A phenylalanine on a helix of phosphoglycolate phosphatase from Thermodesulfobacteriota is the only aromatic residue in the site considered here. Around it lie alanines, prolines and several charged side chains, and facing it is a 68-residue minibinder. All structures and outcomes below are computed: the verdicts come from predictions of the interface, and no affinity has been measured.

Target sequence: MHKKTVIFDLDGTLLDTLEDLAYAGNAVLAECGFPQHPVDKYKYFVGDGMRVLMERIAPSTCTPEKIDQCCTIFNRIYGECWHRRTTLYPGIENMLKRLREKGVRLAILSNKPHQFTTVCVDRFFPGQRFDLVFGQRENVKKKPDPAGAFEIAAKLDVQPADCVYVGDTAVDMQTGKSAGMFTIGVLWGFRTFDELRENNADLIVDHPMEIVDHVISAG

Starting binder: SRRRRDAGDTPEGRERRRLREEITDPLDEVKVAVLLAIAESGDPKLNEELMELYNELSAIRREVEENL

The two are predicted to dock like this:
């Protein structure tokens, strides 16, 4: 069956954002006088939204009000540095081109705040047209709740069963499964093969062109 | 099919944007609610009926878009 729509996560799937997120997180911690973390640890902190990121990196004794302050500081710092070391993963540009050439509809669904999601997409995919781009918005439940994925399916006039959901974390696999979509876990991002398998990825891939092969040949 | 329109803040562009907000967007919200009900239900017969409703809403949406 030819899949008509692919929904992508952003961080850890299309863009390697680890260094910029870790820099901003550690800058928040330094400003607050809190212990910092090695950059690689951020692979396990990212993916559940900005507030959860602050909760994971800050001391467990922080009050909700202190976490709010951390979020405010993070927005300022990340707003200045989000572009510095962020890059596309190898093969992503070619994958998107090939999918577009075959008429596949492309969307993004991220737990990254919507304002940062939008600027990242505009900056790193110039001339690339995604049919829909959604980051975290106040009135829509974040992943793993399927509401955002369902909104994409509804707005693009497709059934969830005709969508492929691509991501690099358990949250992404859970989102796609909850939405009744085919799930692809990618190994080049933040999390491991075991995490993707344990969350029932329908396919696990090591290179972006494997996504093209599946989506185009499945029709 | 979508009609061709001027870019930006023309009267035709403002009216088309208003009609999308008043008709198409609420229709999409109902479609999302139907999909959420399917995800929560677990009843195969009810879910078949809800998917038929989703498809009917999609057909109406296409007709609205073609006539805007």
């Amino acid at each position: 069956m030819h899949k008509k729509t692919v929904i992508f996560d952003l961080d850890g799937t299309l863009l390697d954002t680890l260094e910029d997120l870790a820099y901003a997180g550690n800058a928040v911690l330094a400003e607050c006088g809190f212990p910092q973390h090695p950059v690689d640890k951020y692979k396990y902190f990212v993916g559940d939204g900005m507030r959860v990121l602050m909760e994971r990196i800050a001391p467990s004794t922080c009050t909700p009000e202190k976490i709010d302050q951390c979020c405010t500081i993070f927005n300022r710092i990340y707003g200045e540095c989000w572009h510095r070391r962020t890059t596309l993963y190898p093969g992503i540009e070619n994958m998107l081109k090939r999918l577009r050439e075959k008429g596949v509809r492309l969307a993004i669904l991220s737990n990254k705040p919507h304002q940062f999601t939008t600027v990242c997409v505009d900056r790193f995919f110039p001339g690339q047209r995604f049919d829909l781009v959604f980051g975290q918005r106040e009135n829509v439940k974040k992943k793993p709740d399927p509401a955002g994925a369902f909104e994409i399916a509804a707005k693009l006039d497709v059934q969830p069963a005709d969508c492929v959901y691509v991501g690099d974390t358990a949250v992404d696999m859970q989102t796609g499964k909850s939405a009744g979509m085919f799930t692809i876990g990618v190994l080049w991002g933040f999390r491991t093969f075991d995490e993707l398998r344990e969350n029932n990825a329908d396919l696990i891939v090591d290179h972006p062109m494997e996504i093209v092969d599946h989506v185009i040949s499945a029709g | 099919s979508r009609r061709r329109r001027d870019a930006g803040d023309t009267p035709e562009g403002r009216e088309r944007r208003r009609l999308r907000e008043e008709i198409t967007d609420p229709l999409d919200e109902v479609k999302v609610a139907v999909l959420l009900a399917i995800a929560e239900s677990g009843d195969p017969k009810l879910n078949e009926e809800l998917m038929e409703l989703y498809n009917e809403l999609s057909a109406i949406r296409r007709e609205v878009e073609e006539n805007l």

Substitutions are always in the binder, and residues numbered above 140 belong to the target. Each variant is built from and compared with the template, the best design so far.

## Glu15 and Glu63

What happens with Glu15Arg and Glu63Ala, which replace glutamates in the binder's first and second helices, neither in lasting contact with the target?

Predicted affinity rises, and this variant becomes the template. The new residues do not reach the target either. Elsewhere, Arg61 gains a hydrogen bond to the Lys155 backbone and Tyr54 settles against Val158, while Ser58 and Arg62 lose polar interactions with Asp157. Removing acidic side chains may suit a site with several carboxylates, but the contacts offer no clear explanation.

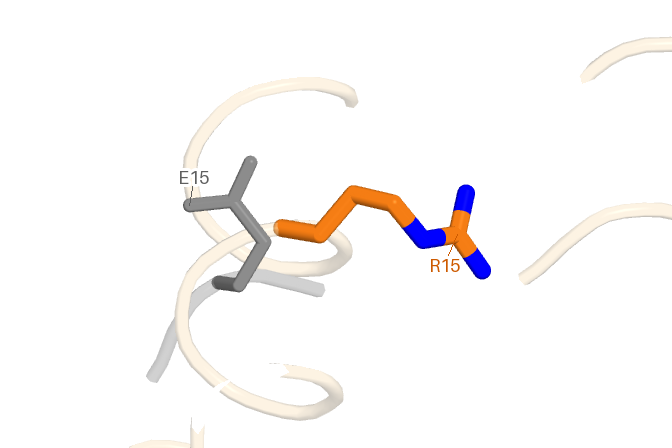
Glu15Arg, with no target residue near enough to draw; in the close-ups, old side chains are gray, new ones orange and target residues blue. Each close-up shows one of several predicted models, with close polar atoms joined by dashes; some don't hold up in repeat predictions, and the text doesn't count them.

## Leu35 and Arg62

Leu35 rests on the target's Phe150 and Pro160, and Arg62 lies against Asp157. How does the binder fare with Leu35Gln and Arg62Gln?

It ranks far lower, and the model cannot place it reliably on the target. An amide is probably a poor partner for two nonpolar rings, though the loss of positive charge beside Asp157 may also count.

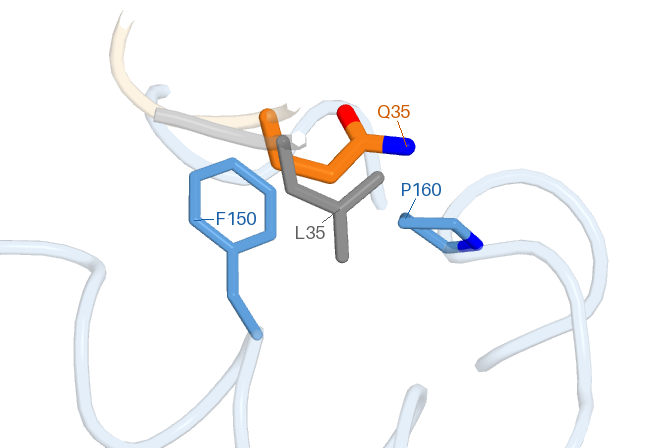
Leu35Gln beside the target's Phe150 and Pro160.

## Lys31 and Leu35

Lys31 forms a salt bridge with Asp157, leans on Ala154 and hydrogen-bonds to its backbone. What follows from Lys31Glu together with Leu35Phe, at the Phe150 and Pro160 contact?

Predicted affinity falls sharply, with no dependable binding arrangement. Glutamate would face the like charge of Asp157 and could not donate a hydrogen bond to the backbone. Phenylalanine remains hydrophobic but may be too bulky for the leucine's space.

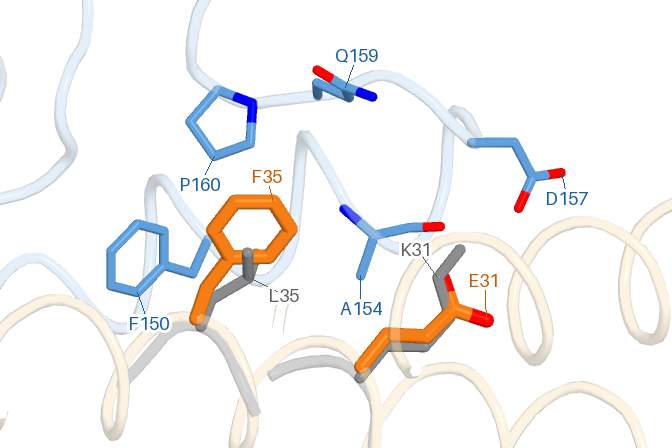
Leu35Phe and Lys31Glu laid onto the template's pose, near the target's Phe150, Ala154, Asp157 and Pro160.

## Tyr54 and Ser58

Tyr54 hydrogen-bonds to the backbone of Ala153, Ala154 and Val158 and nestles against Ala154, Val158 and Gln159, while Ser58 touches Asp157. What do Tyr54Ser and Ser58His do?

By the model, this variant is much less likely to bind, and its position is uncertain. Serine keeps a hydroxyl but presumably cannot carry it as far as the target's backbone. Histidine may also crowd Asp157.

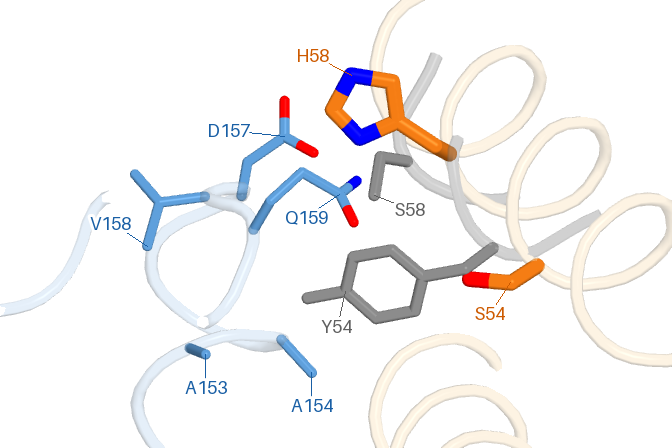
Tyr54Ser and Ser58His with the target's Ala153, Ala154, Asp157, Val158 and Gln159.

## Asp25 and Arg61

Asp25 only grazes Lys155. Arg61 lies along Lys155 and Asp157, hydrogen-bonding to the backbone of the first and forming a salt bridge with the second. Where do Asp25Ile and Arg61Asn leave the design?

It ranks about level, so the template stays. Ile25 makes no lasting contact, Asn61 hydrogen-bonds to Asp157, and Arg62 gains a hydrogen bond to that residue's backbone. Asp28 also comes close to the like-charged Asp157. The new hydrogen bonds may compensate for those lost, suggesting that this edge accepts more than one arrangement.

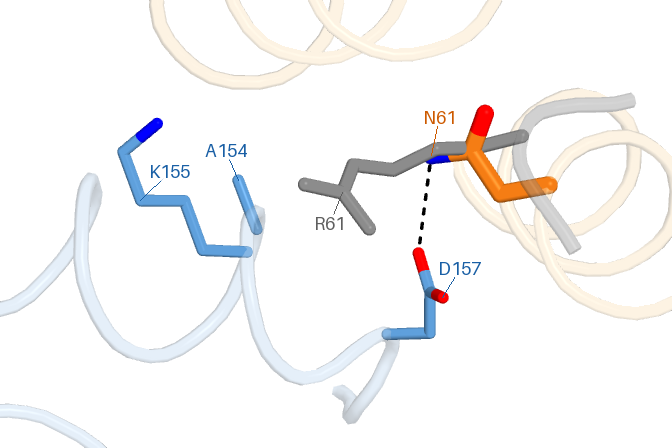
Arg61Asn near the target's Ala154, Lys155 and Asp157.

## Tyr54 and Asn55

Next to Tyr54 and its bonds to the target's backbone, Asn55 hydrogen-bonds to Gln159. What is the effect of Tyr54Leu with Asn55Ser?

The variant drops far down the ranking and finds no convincing placement. Leucine offers hydrophobic bulk, but its side chain cannot form the tyrosine's hydrogen bonds. The shorter serine may also fall short of Gln159.

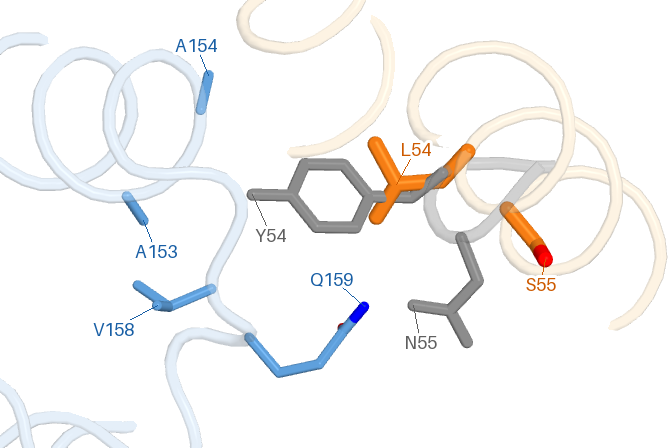
Tyr54Leu and Asn55Ser beside the target's Ala153, Ala154, Val158 and Gln159.

## Leu36 and Tyr54

Leu36 sits against Phe150, while Tyr54 meets the stretch from Ala153 to Gln159. How do Leu36Asn and Tyr54Ile compare with the template?

Predicted affinity is much lower, and the model settles on no trustworthy complex. Asparagine would cover Phe150 poorly, and isoleucine has no hydroxyl. Serine, leucine and isoleucine at 54 all fit the inference that the ring and hydroxyl work together, although each comes with a second substitution.

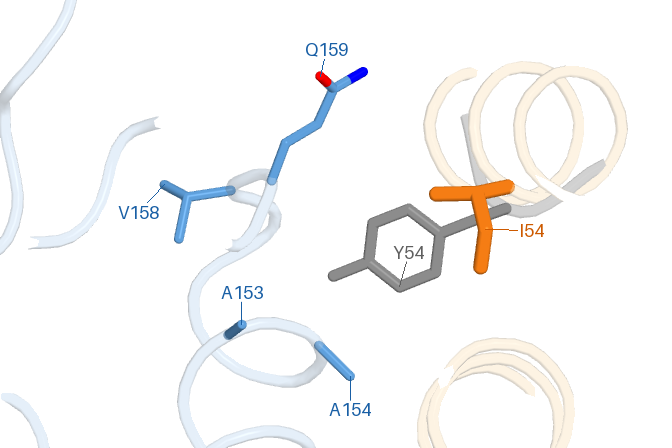
Tyr54Ile with the target's Ala153, Ala154, Val158 and Gln159.

## Asp28, Leu35 and Arg61

Asp28 forms a salt bridge with Lys155, Leu35 touches Phe150 and Pro160, and Arg61 spans Lys155 and Asp157. What comes of Asp28Arg, Leu35Tyr and Arg61Trp?

Binding becomes far less likely in the model, which yields no reliable pose. Arginine at 28 would turn attraction to Lys155 into repulsion, and tyrosine may overfill position 35. The tryptophan's share cannot be separated from these effects.

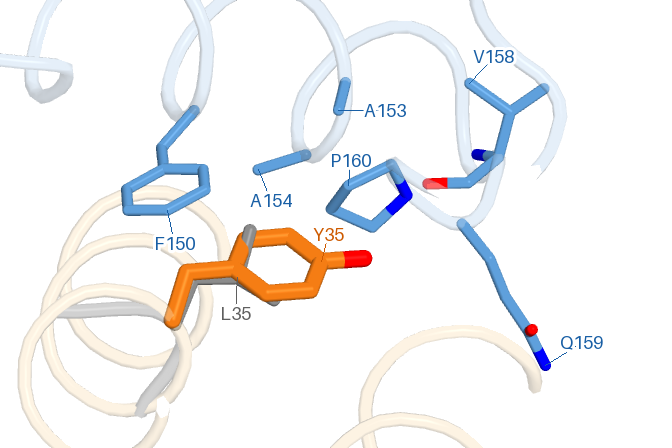
Leu35Tyr laid onto the template's pose, among target residues including Phe150, Val158 and Pro160.

## Arg61 and Arg62

Both arginines touch Asp157, with Arg61 supplying a salt bridge and also reaching Lys155. What does the model make of Arg61Trp with Arg62Lys?

Predicted affinity rises substantially, making this the new template. Trp61 lies against Asp157, and Lys62 takes over the salt bridge. Ser58 regains its hydrogen bond to Asp157 and Leu36 extends to Ala147, while Tyr54 loses its bond to Ala153 and its packing against Val158.

The pair may succeed by dividing the work, with a ring covering the loop and a lysine meeting its charge. The result also suggests that tryptophan alone does not explain the previous variant's fall.

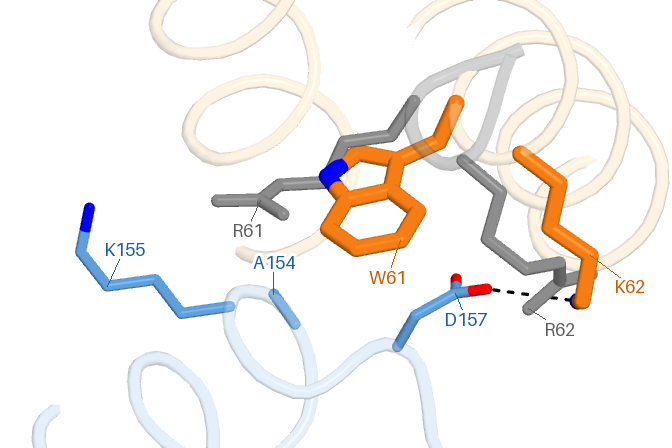
Arg61Trp and Arg62Lys near the target's Ala154, Lys155 and Asp157.

## Leu36 and Lys45

Leu36 now touches Ala147 and Phe150, whereas Lys45, in the second helix, has no lasting target contact. How do Leu36Tyr and Lys45Ala turn out?

This variant ranks far below the template. Tyr36 keeps the leucine's partners and also reaches Asp145, with which it forms a hydrogen bond. Ala45 stays clear of the target. These contacts do not explain the fall, and they show that an added hydrogen bond does not guarantee a better prediction.

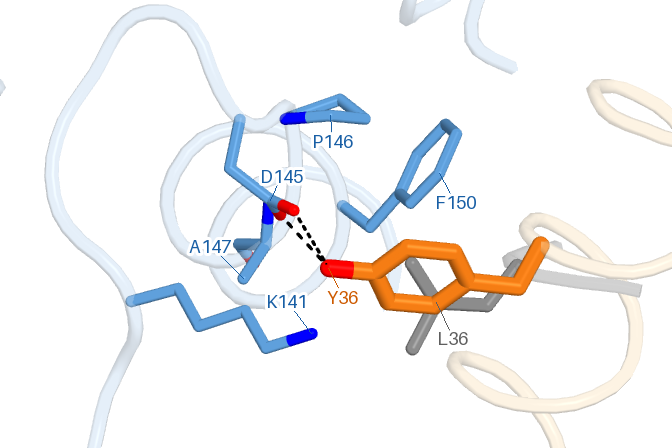
Leu36Tyr with the target's Lys141, Asp145, Pro146, Ala147 and Phe150.

## Asp28, Leu36 and Asn55

Asp28 pairs with Lys155, Leu36 covers Ala147 and Phe150, and Asn55 bonds to Gln159. What results from Asp28Glu, Leu36Gln and Asn55Trp?

There is a steep fall in predicted affinity, and no well-defined complex emerges. Glutamate preserves the charge and seems the mildest change. Glutamine puts an amide against a nonpolar surface, and tryptophan may be too large beside Gln159.

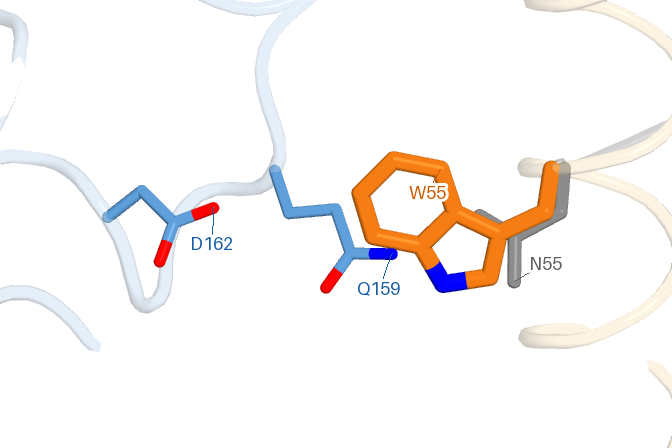
Asn55Trp laid onto the template's pose, near the target's Gln159 and Asp162.

## Val32 and Lys62

Val32 fits against Phe150 and Glu151, and Lys62 forms a salt bridge with Asp157. What happens with Val32Pro and Lys62Asp?

The model finds this binder much less likely to bind and cannot position it with confidence. Proline lacks the backbone NH needed within a helix and may distort the segment facing Phe150. Aspartate at 62 would probably be repelled by Asp157.

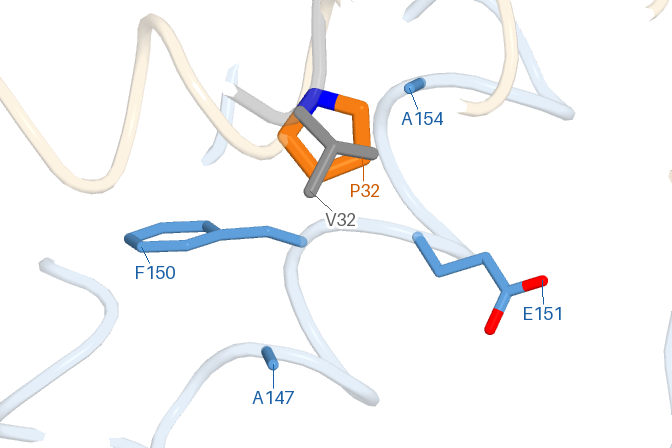
Val32Pro laid onto the template's pose, with the target's Ala147, Phe150, Glu151 and Ala154.

## Leu35 and Leu36

Both leucines touch Phe150, with Leu35 also reaching Pro160 and Leu36 reaching Ala147. How does the combination of Leu35Tyr and Leu36Gln rank?

It comes out far lower, without a credible placement. One side chain grows and the other becomes polar, which plausibly spoils the close nonpolar fit around Phe150. Both substitutions also appear in earlier variants that rank far lower, but never alone.

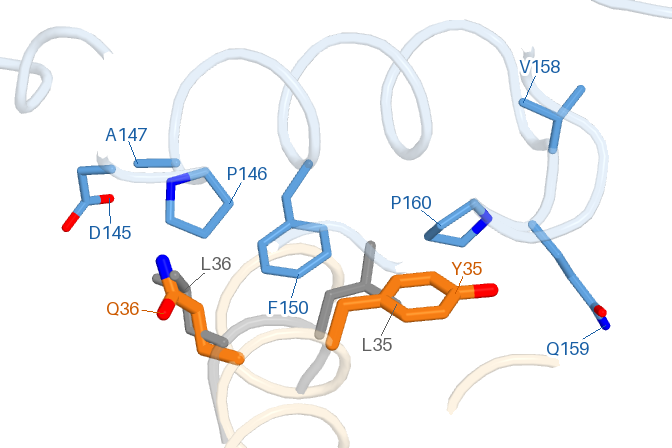
Leu35Tyr and Leu36Gln among target residues including Ala147, Phe150 and Pro160.

## Glu22, Leu36 and Trp61

Glu22, in the first helix, makes no lasting target contact; Leu36 touches Ala147 and Phe150; and Trp61 rests on Asp157. What do Glu22Ala, Leu36Tyr and Trp61Arg do together?

The variant is more likely to bind, by the model, and becomes the template. Ala22 remains away from the target. Tyr36 lies against Pro146, Ala147 and Phe150 and hydrogen-bonds to Asp145 and the Ala147 backbone. Arg61 recovers its salt bridge with Asp157 and its bond to the Lys155 backbone, despite that lysine's nearby positive charge.

Tyr54 gains bonds to the Ala153 and Ala154 backbone. Meanwhile, Ala39 leaves Phe150, and Ser58 and Lys62 lose their polar links to Asp157.

Tyrosine may suit position 36 because its ring covers nonpolar surface while its hydroxyl reaches a polar rim. Yet Leu36Tyr ranks far lower alongside Lys45Ala and Trp61, so any benefit seems to depend on the rest of the binder.

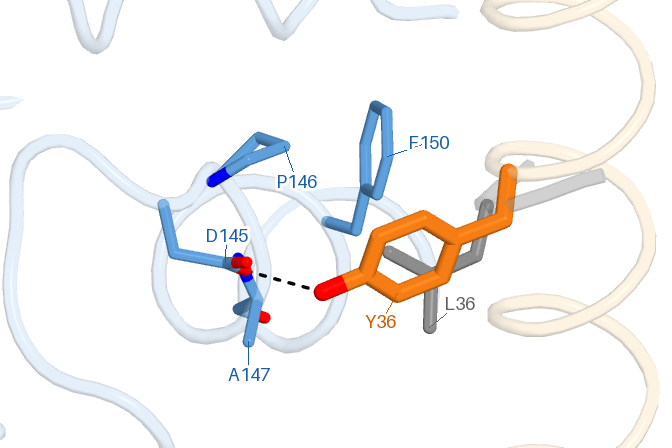
Leu36Tyr beside the target's Asp145, Pro146, Ala147 and Phe150.

## Val32, Leu35 and Arg61

Val32 touches Phe150 and Glu151, Leu35 touches Phe150 and Pro160, and Arg61 engages Lys155 and Asp157. What is the outcome of Val32Leu, Leu35Ala and Arg61Thr?

Predicted affinity falls a long way, leaving the pose unresolved and the template unchanged. Alanine probably opens a gap that a larger residue at 32 cannot fill, and threonine gives up the arginine's reach and charge. Since asparagine and tryptophan are tolerated at 61 in other settings, the changes around Phe150 are the likelier cause.

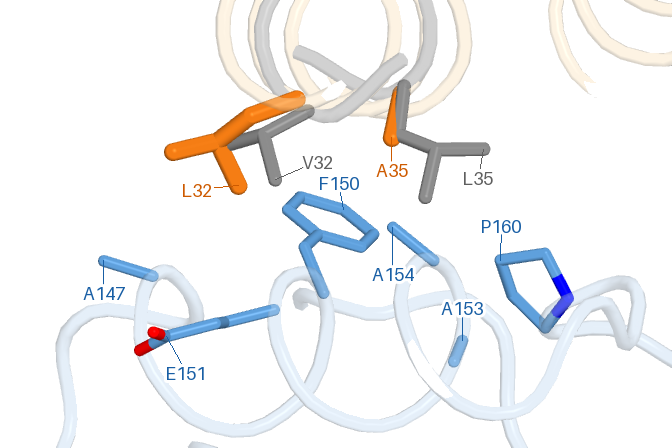
Val32Leu and Leu35Ala among target residues including Phe150, Glu151, Ala154 and Pro160.

## The resulting design

The best design is the template produced by Glu22Ala, Leu36Tyr and Trp61Arg. It ranks far above the starting binder, with a confidently predicted interface. Its net substitutions are Glu15Arg, Glu22Ala, Leu36Tyr, Arg62Lys and Glu63Ala, of which only Tyr36 keeps steady contact with the target.

Final binder: SRRRRDAGDTPEGRRRRRLREAITDPLDEVKVAVLYAIAESGDPKLNEELMELYNELSAIRKAVEENL

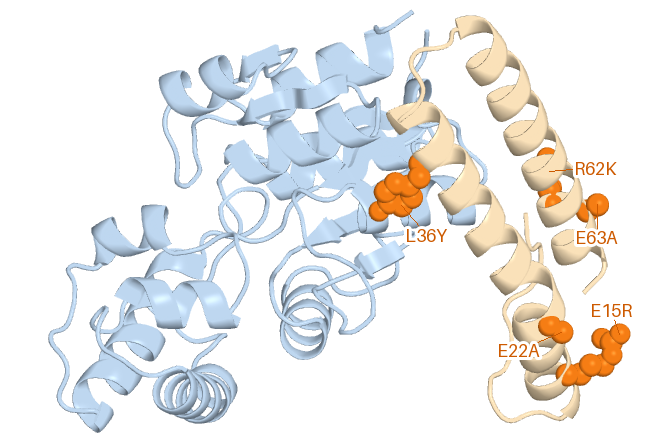
The whole final complex, with the target pale blue, the binder pale orange and side chains that differ from the start as orange spheres.

## What the target wants

Every variant combines substitutions, so preferences at single positions are inferences. Around the target's Phe150, the predictions favor a close hydrophobic fit from Val32, Leu35 and either leucine or, in the right setting, tyrosine at 36. On the second helix they favor Tyr54, whose ring and hydroxyl engage the target from Ala153 to Gln159, with Met51 and Asn55 also meeting Gln159.

They also favor complementary charge: Asp28 facing Lys155, and Lys31 plus a basic residue at 61 or 62 facing Asp157, beside a small Ser58. Position 61 is comparatively adaptable, accepting arginine, asparagine or tryptophan with suitable partners.

The predictions argue against aromatic, polar or very small residues at 35, amides at 36, proline at 32 and replacing Tyr54 with a smaller side chain. They likewise disfavor acidic residues at 31 or 62 and a positive charge at 28.